# Side-chain recognition in a minibinder for a NIPSNAP domain-containing protein

The target, a NIPSNAP domain-containing protein from Actinomycetes, or possibly one domain of it: MIYELREYVAHDHTTDRVHDRFQKATIPLFERHGLELMGFWVDAGDPRRIVYLLRFEDEQAQRRAWEGFQKDPEWKDAKQTSETDGPIVAEMSSRNLLEVPYWPSSDTGGTR

The starting minibinder, of 83 residues: NGKLDFYDEEETEKEMDKIYKKFKGKTYKVEDAYKELRKTKAYKAFVKKNKKELKGKTQSQIDNKFLDPLNEAMGYAVVTLFA

Folding the sequences together gives this model.
């Protein structure tokens, strides 16, 4: 398993458009193309900041899922339509995360 | 063919990998990543080859039209920086 943690910060005036695109296009397309969404949040101290976590079986699955998503005409249309006046996301980050062997903790009688 | 037709694929891959490594795992301004993309020889070759088709397009439209063949031909990780 590999996880990808992504953060988006909207411009002051584009927050609603970023959410609308996620709700109507991005999240449904994640489901279609095998980008498993583990959580989707807004920063409690910054309403412009979205944080979400994806899970993939491995790096190859991650690459293929993103390739399928980005080739989808519905994504291309959603991005172009929402960004007529330029990008609606001001800042981004993306990092890959690996599981640790000690969490969740194993209990008595089991080994992995 | 689904190959790149405006610039060498191996050189394009080198340029895109450099951009990906610059921004992946870091916080970045999206416009800074687009500026790096536009500086590449692959991007400049794309604009030159498609000058007639791109006439009257916005910068955002041109950027997206460049990213399409990268993803379709070779599945470049760099495109995820703009998702």
């Amino acid at each position: 398993m590999i996880y990808e943690l992504r953060e988006y910060v909207a411009h002051d005036h584009t927050t609603d458009r970023v959410h609308d695109r996620f709700q109507k296009a991005t999240i449904p397309l994640f489901e279609r193309h095998g980008l498993e969404l583990m959580g989707f949040w807004v920063d409690a101290g910054d309403p412009r900041r979205i944080v979400y976590l994806l899970r993939f079986e491995d790096e190859q699955a991650q690459r293929r899922a993103w390739e399928g998503f980005q080739k989808d005409p519905e994504w291309k249309d959603a991005k172009q339509t929402s960004e007529t006046d330029g990008p609606i996301v001001a800042e981004m980050s993306s990092r890959n995360l690996l599981e640790v062997p000690y969490w969740p903790s194993s209990d008595t009688g089991g080994t992995r | 063919n689904g190959k790149l037709d405006f610039y060498d694929e191996e050189e394009t891959e080198k340029e895109m990998d450099k951009i990906y490594k610059k921004f992946k795992g870091k916080t970045y301004k999206v416009e800074d990543a687009y500026k790096e993309l536009r500086k590449t020889k692959a991007y400049k070759a794309f604009v030159k080859k498609n000058k007639k088709e791109l006439k009257g397009k916005t910068q955002s439209q041109i950027d997206n039209k460049f990213l399409d063949p990268l993803n379709e031909a070779m599945g470049y990780a760099v495109v995820t920086l703009f998702a």

The site combined strands and helices. Binder residues 24 to 30 ran alongside a target strand, forming backbone hydrogen bonds with its A90, M92 and S94. The binder's fourth helix faced the target's helical surface around Q70, K76 and K79, while its fifth helix and tail reached target R6, Y8 and W66.

All structures here were modeled, so every effect on binding is a prediction rather than a measurement. Each candidate was made from, and compared with, the best design so far, called the incumbent.

## The strand edge and neighboring helices

The first candidate combined K24N, K26Y, Y28R and Y34W, and computed binding went down sharply. In the binder's loop, N24 lost the lysine's salt bridge to target E4 and hydrogen bond to N96, while R28 brought a positive charge near target R6. Position 26 remained peripheral. In the second helix, W34 lacked the tyrosine's hydrogen bond to target K79. Lost polar contacts and charge repulsion may both have contributed.

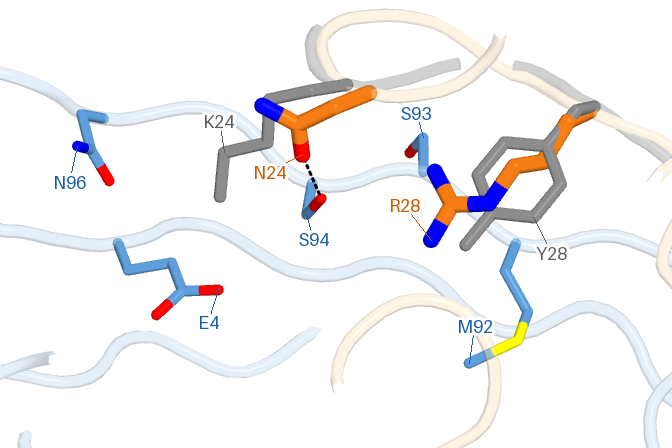
Y28R and K24N near target E4, M92, S94 and N96, with old side chains in gray, new ones in orange and target residues in blue. Only one of the repeated predictions is pictured each time, with dashes for its possible hydrogen bonds; the description keeps to bonds found in a majority of the models.

With K24N, D68F, G75S and V79I, predicted affinity stayed about level, and the starting design was kept. Binder N24 again gave up the salt bridge, and loop residue S75 made no lasting contact. However, F68 in the fourth helix spread across target Q70, K76, K79 and Q80, while binder I79 and Y76 gained packing against target W66. The added packing may have offset the loss in the loop.

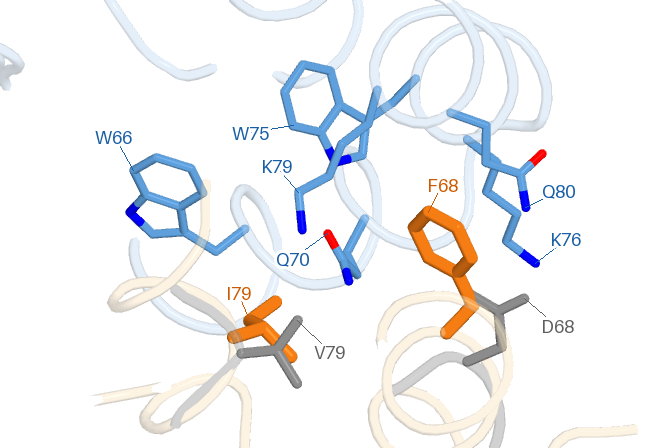
D68F and V79I beside target W66, Q70, K76, K79 and Q80.

Y28F alone was expected to enhance affinity, and this candidate became the incumbent. Like tyrosine, phenylalanine at this loop position lay against target M92 and formed a backbone hydrogen bond with it. The contacts therefore did not explain the gain, although a ring without a hydroxyl may better suit the nonpolar methionine side chain.

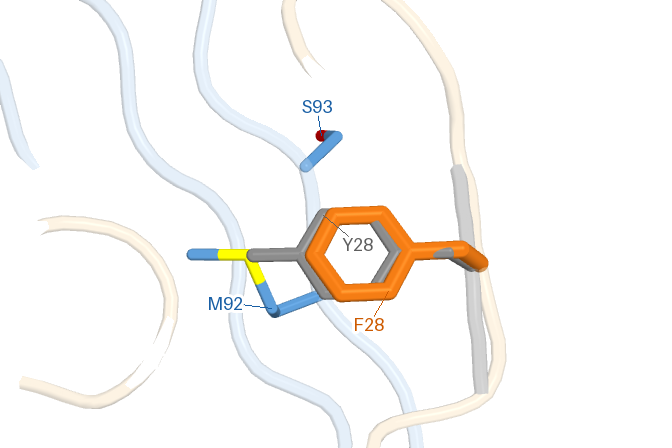
Y28F next to target M92 and S93.

The candidate carrying K26L, F28N, K29R and N64Y was predicted to bind much more weakly. Binder N28 kept the backbone bond to target M92 but lost the packing, while L26 and R29 remained marginal. In the fourth helix, Y64 exchanged a hydrogen bond to target K79 for one to E83 and broader packing. Binder Y34 also lost its bond to K79, so either region could have been responsible.

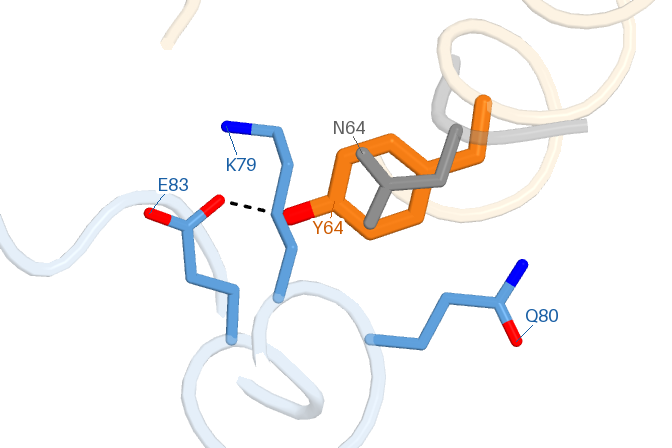
N64Y facing target K79, Q80 and E83.

## The binder's tail and strand-pairing loop

A83S, at the binder's C terminus, left computed binding essentially unchanged and was not adopted. Serine retained alanine's backbone bond to target Y8 and packing against W66, and added a hydrogen bond to target Q70. Such a bond may only repay the cost of taking its polar groups out of water.

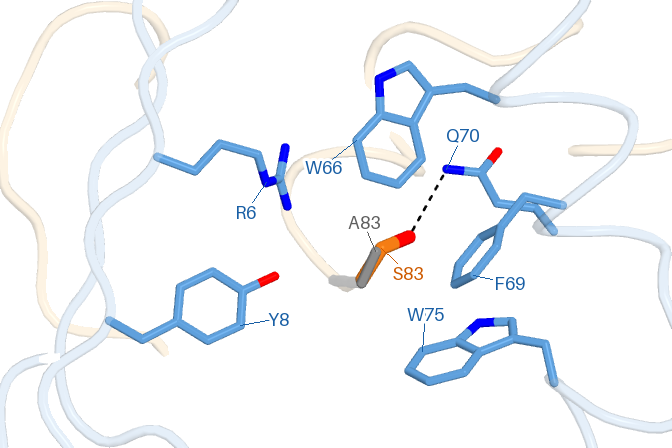
A83S among target Y8, W66, Q70 and W75.

F28T was expected to reduce affinity. Threonine preserved the loop's backbone bond to target M92 but no longer packed against it. Binder L81 gained contact with that methionine, apparently without making up for the missing ring.

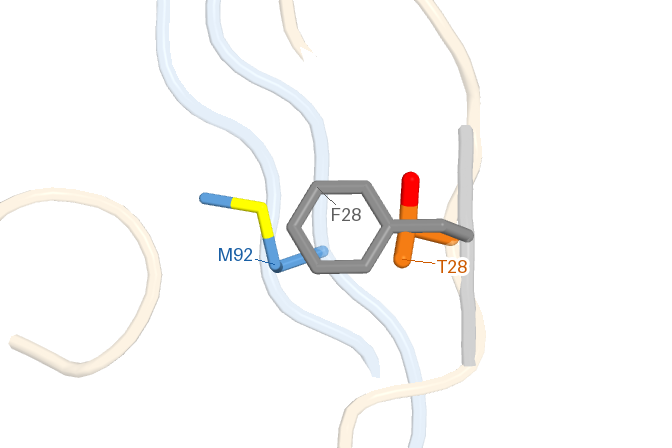
F28T beside target M92.

The loop replacement K29Q was about equal by the score, so the incumbent stood. Lysine had only grazed target A90 and E91. Glutamine formed a hydrogen bond to E91, and binder T27 also settled against that residue, but these additions brought no evident benefit.

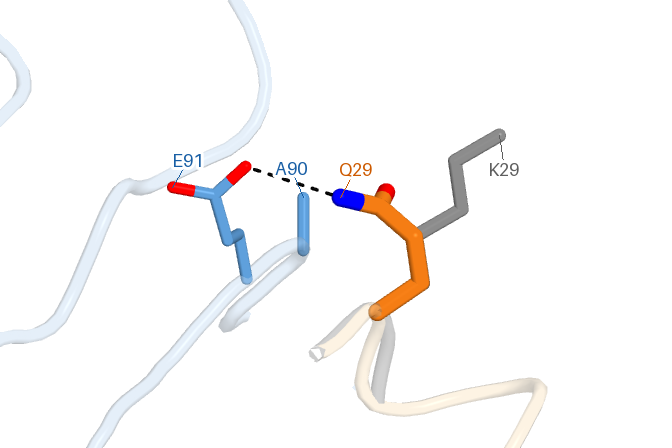
K29Q alongside target A90 and E91.

Together, F28H, L67K, D68Y and E72R produced what was expected to be a weaker binder. Histidine kept the contacts with target M92 and added a hydrogen bond to its backbone, though with a more polar ring. In the fourth helix, K67 had no stable partner, Y68 lost the packing against target K76, and R72 lost the salt bridge to it. Removing both acidic side chains near that lysine was a plausible cost, but it was not tested separately.

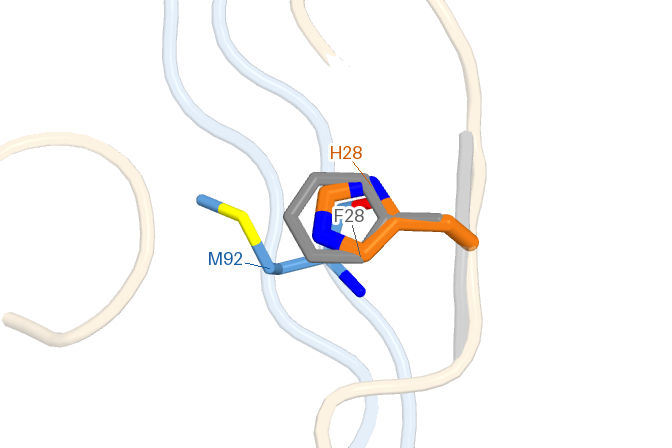
F28H next to target M92.

With F28M, computed binding went down. The new methionine retained both the backbone bond and the packing with target M92, but binder V30 lost its own packing there. Hydrophobicity alone thus seemed insufficient, and a flat, rigid ring may organize this cluster better than a flexible chain.

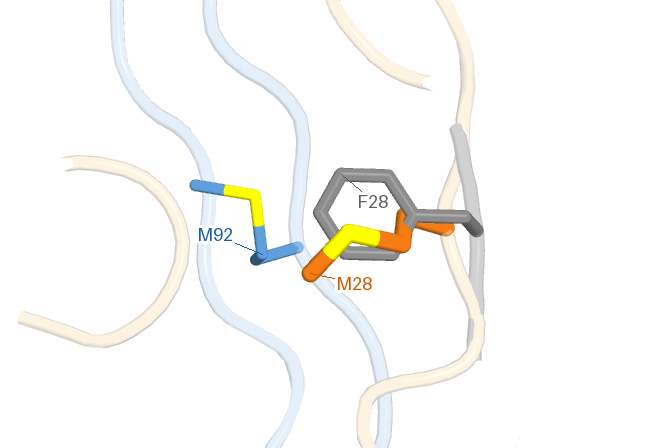
F28M facing target M92.

The A83E candidate was inferior by the score. The binder's terminal glutamate kept alanine's contacts, added packing against target Q70 and W75, and formed a hydrogen bond to W75. These gains did not account for the decline; one possibility was the cost of partly burying a carboxylate among aromatic residues.

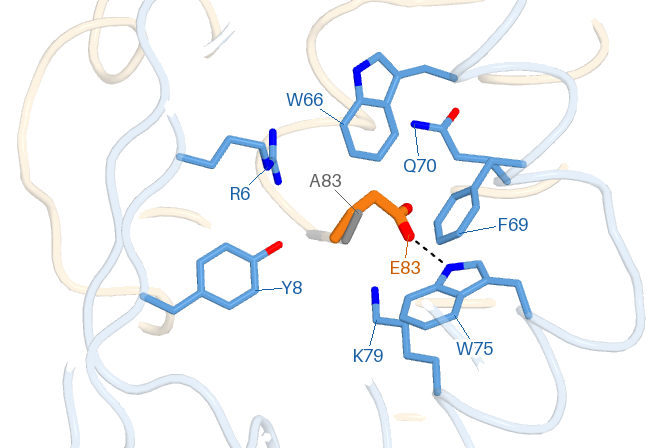
A83E among target Y8, W66, Q70 and W75.

## The binder's fourth and fifth helices

A candidate combining D68N, N71A, E72D and Y76P was predicted to bind more tightly. It became the incumbent, with F28 retained. The fourth helix's contacts changed little: N68 still lay against target K76, A71 still met target Q70, and D72 preserved the salt bridge to K76. In the following loop, P76 brushed target Q70, where tyrosine had lacked a steady contact. Alanine's preference for helices or proline's rigidity may have stabilized the bound shape, but no single replacement could be credited.

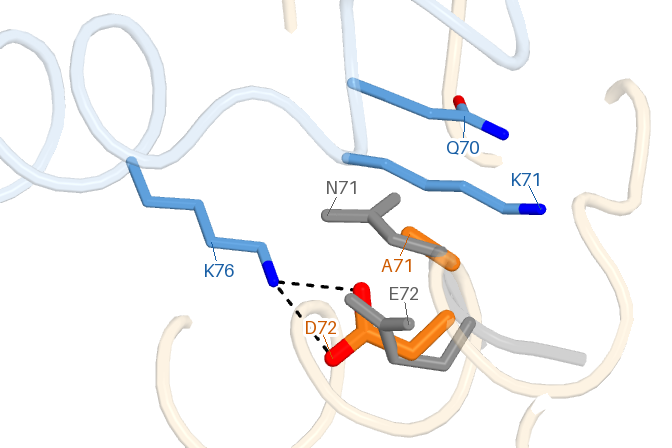
N71A and E72D near target Q70, K71 and K76.

L81V, in the fifth helix, was expected to reduce affinity greatly. Leucine had made light contact with target R6, M92 and S94, whereas valine reached only M92. New contacts from binder A71 and P76 did not compensate. The loss was surprisingly large for such slight contacts, suggesting that leucine's length and shape helped seat this helix beside the target's strands.

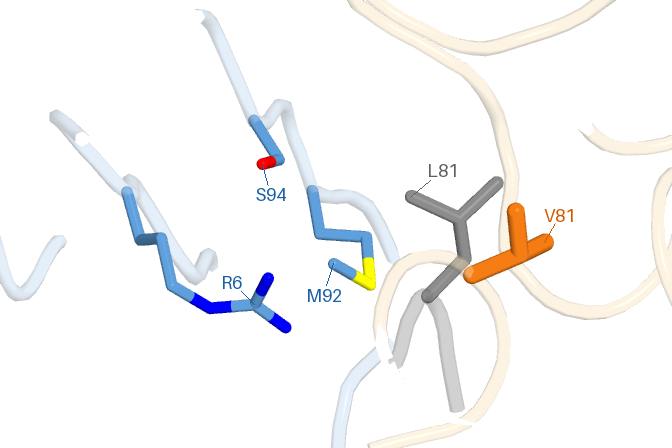
L81V near target R6, M92 and S94.

M74G made little difference to computed binding and was not carried forward. Methionine, at the end of the fourth helix, had merely skirted target E67, and glycine was similarly peripheral to target E67 and K71. The side chain appeared dispensable for recognition.

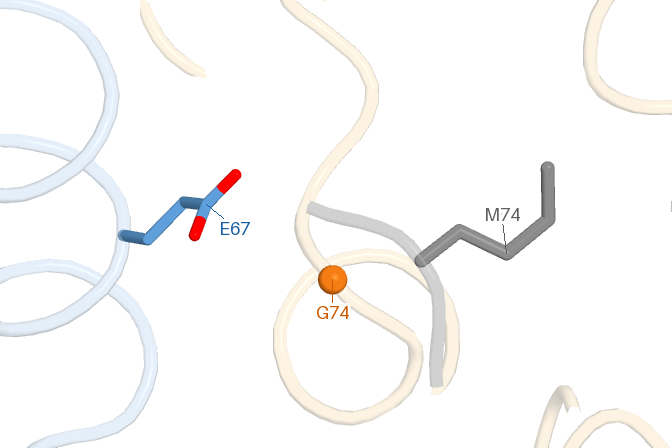
M74G beside target E67.

The combination of N68S, D72S, V79Q and A83N was far inferior by the score. Binder S68 formed a hydrogen bond to target K76, but S72 could not keep the salt bridge. Binder Q79 shifted its packing from target Q70 to W66, and N83 added bonds to target R6 and Q70. Across the interface, binder K24 lost its contacts with target E4 and S94. The new hydrogen bonds may have been a poor exchange for the lost charge pairs.

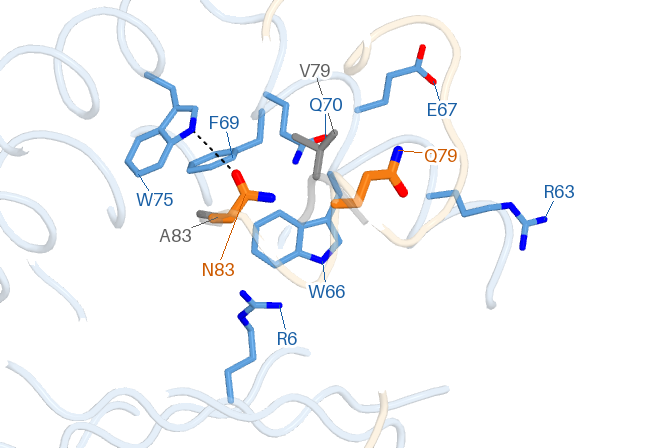
A83N and V79Q among target R6, W66, Q70 and W75.

A77E, in the fifth helix, was predicted to bind about as tightly as the incumbent, which was retained. Alanine had no consistent partner, whereas glutamate formed a salt bridge with target R63. Binder A71 and P76 also gained contacts, while K24 lost packing against target R95. Competition from water may have limited the value of the new charge pair.

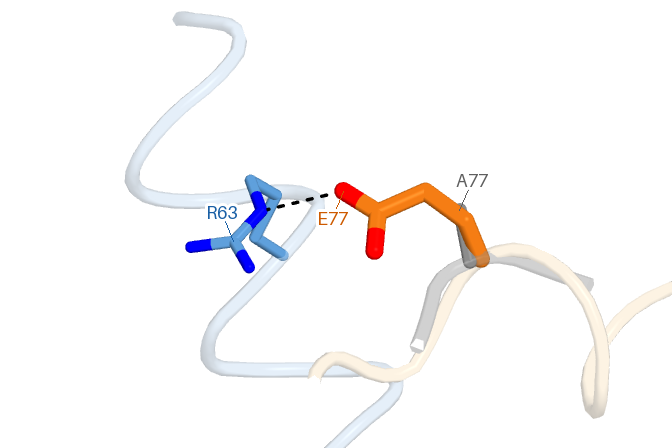
A77E facing target R63.

With K29Q, N64H, V79T and L81I, the design was expected to be a weaker binder. Its Q29 again bonded to target E91, H64 kept the bond to target K79 while adding one to E83, and T79 added one to target Q70. Binder I81, however, lost leucine's light contacts with target R6 and S94, as valine had. This was consistent with a poor fit for β-branched residues at 81, although the other replacements prevented a firm assignment.

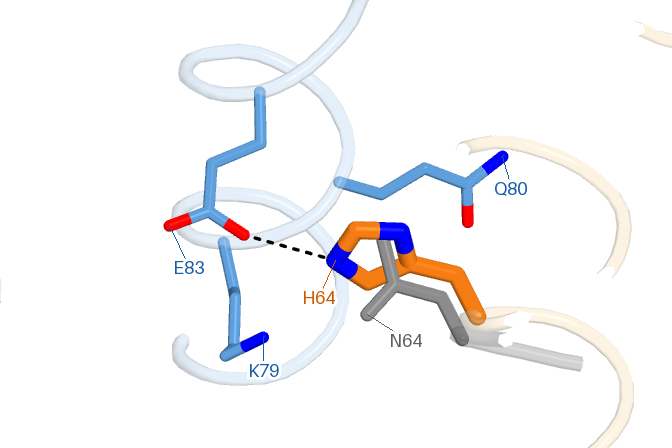
N64H beside target K79, Q80 and E83.

## The interface as a whole

The best design carried Y28F, D68N, N71A, E72D and Y76P. It was predicted to bind far more tightly than the starting design, and its interface was modeled with confidence.

Its sequence: NGKLDFYDEEETEKEMDKIYKKFKGKTFKVEDAYKELRKTKAYKAFVKKNKKELKGKTQSQIDNKFLNPLADAMGPAVVTLFA

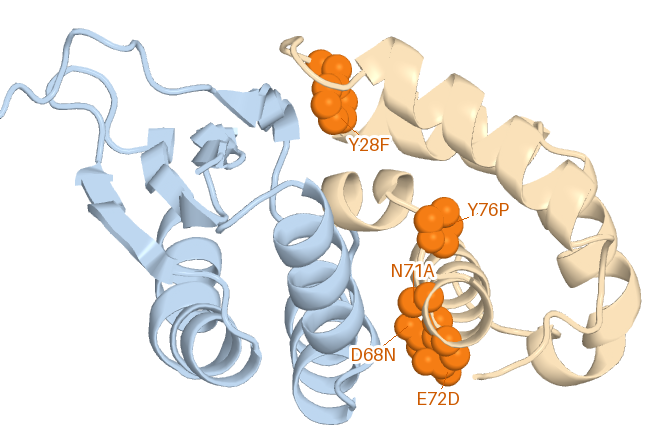
The final complex, with the target in pale blue, the binder in pale orange and side chains that differ from the start as orange spheres.

Along the target's strand, the predictions favored backbone pairing through binder G25, F28 and V30, with nonpolar packing around target M92. Phenylalanine at 28 outperformed tyrosine, threonine and methionine in direct comparisons. The best design also kept K24 opposite target E4, and the hydrogen-bonding Y34 and N64 opposite target K79, although none of these was varied alone.

On the helical side, the predictions favored a binder with an acidic residue at 72 for target K76, accompanied by N68, A71 and P76 as a set, with V79 and T80 against target Q70 and W66, respectively. They also favored leucine at 81 and a small residue at 83. They disfavored losing the ring at 28, β-branching at 81 and glutamate at 83, and they gave little reward for extra polar contacts from binder positions 29 and 77.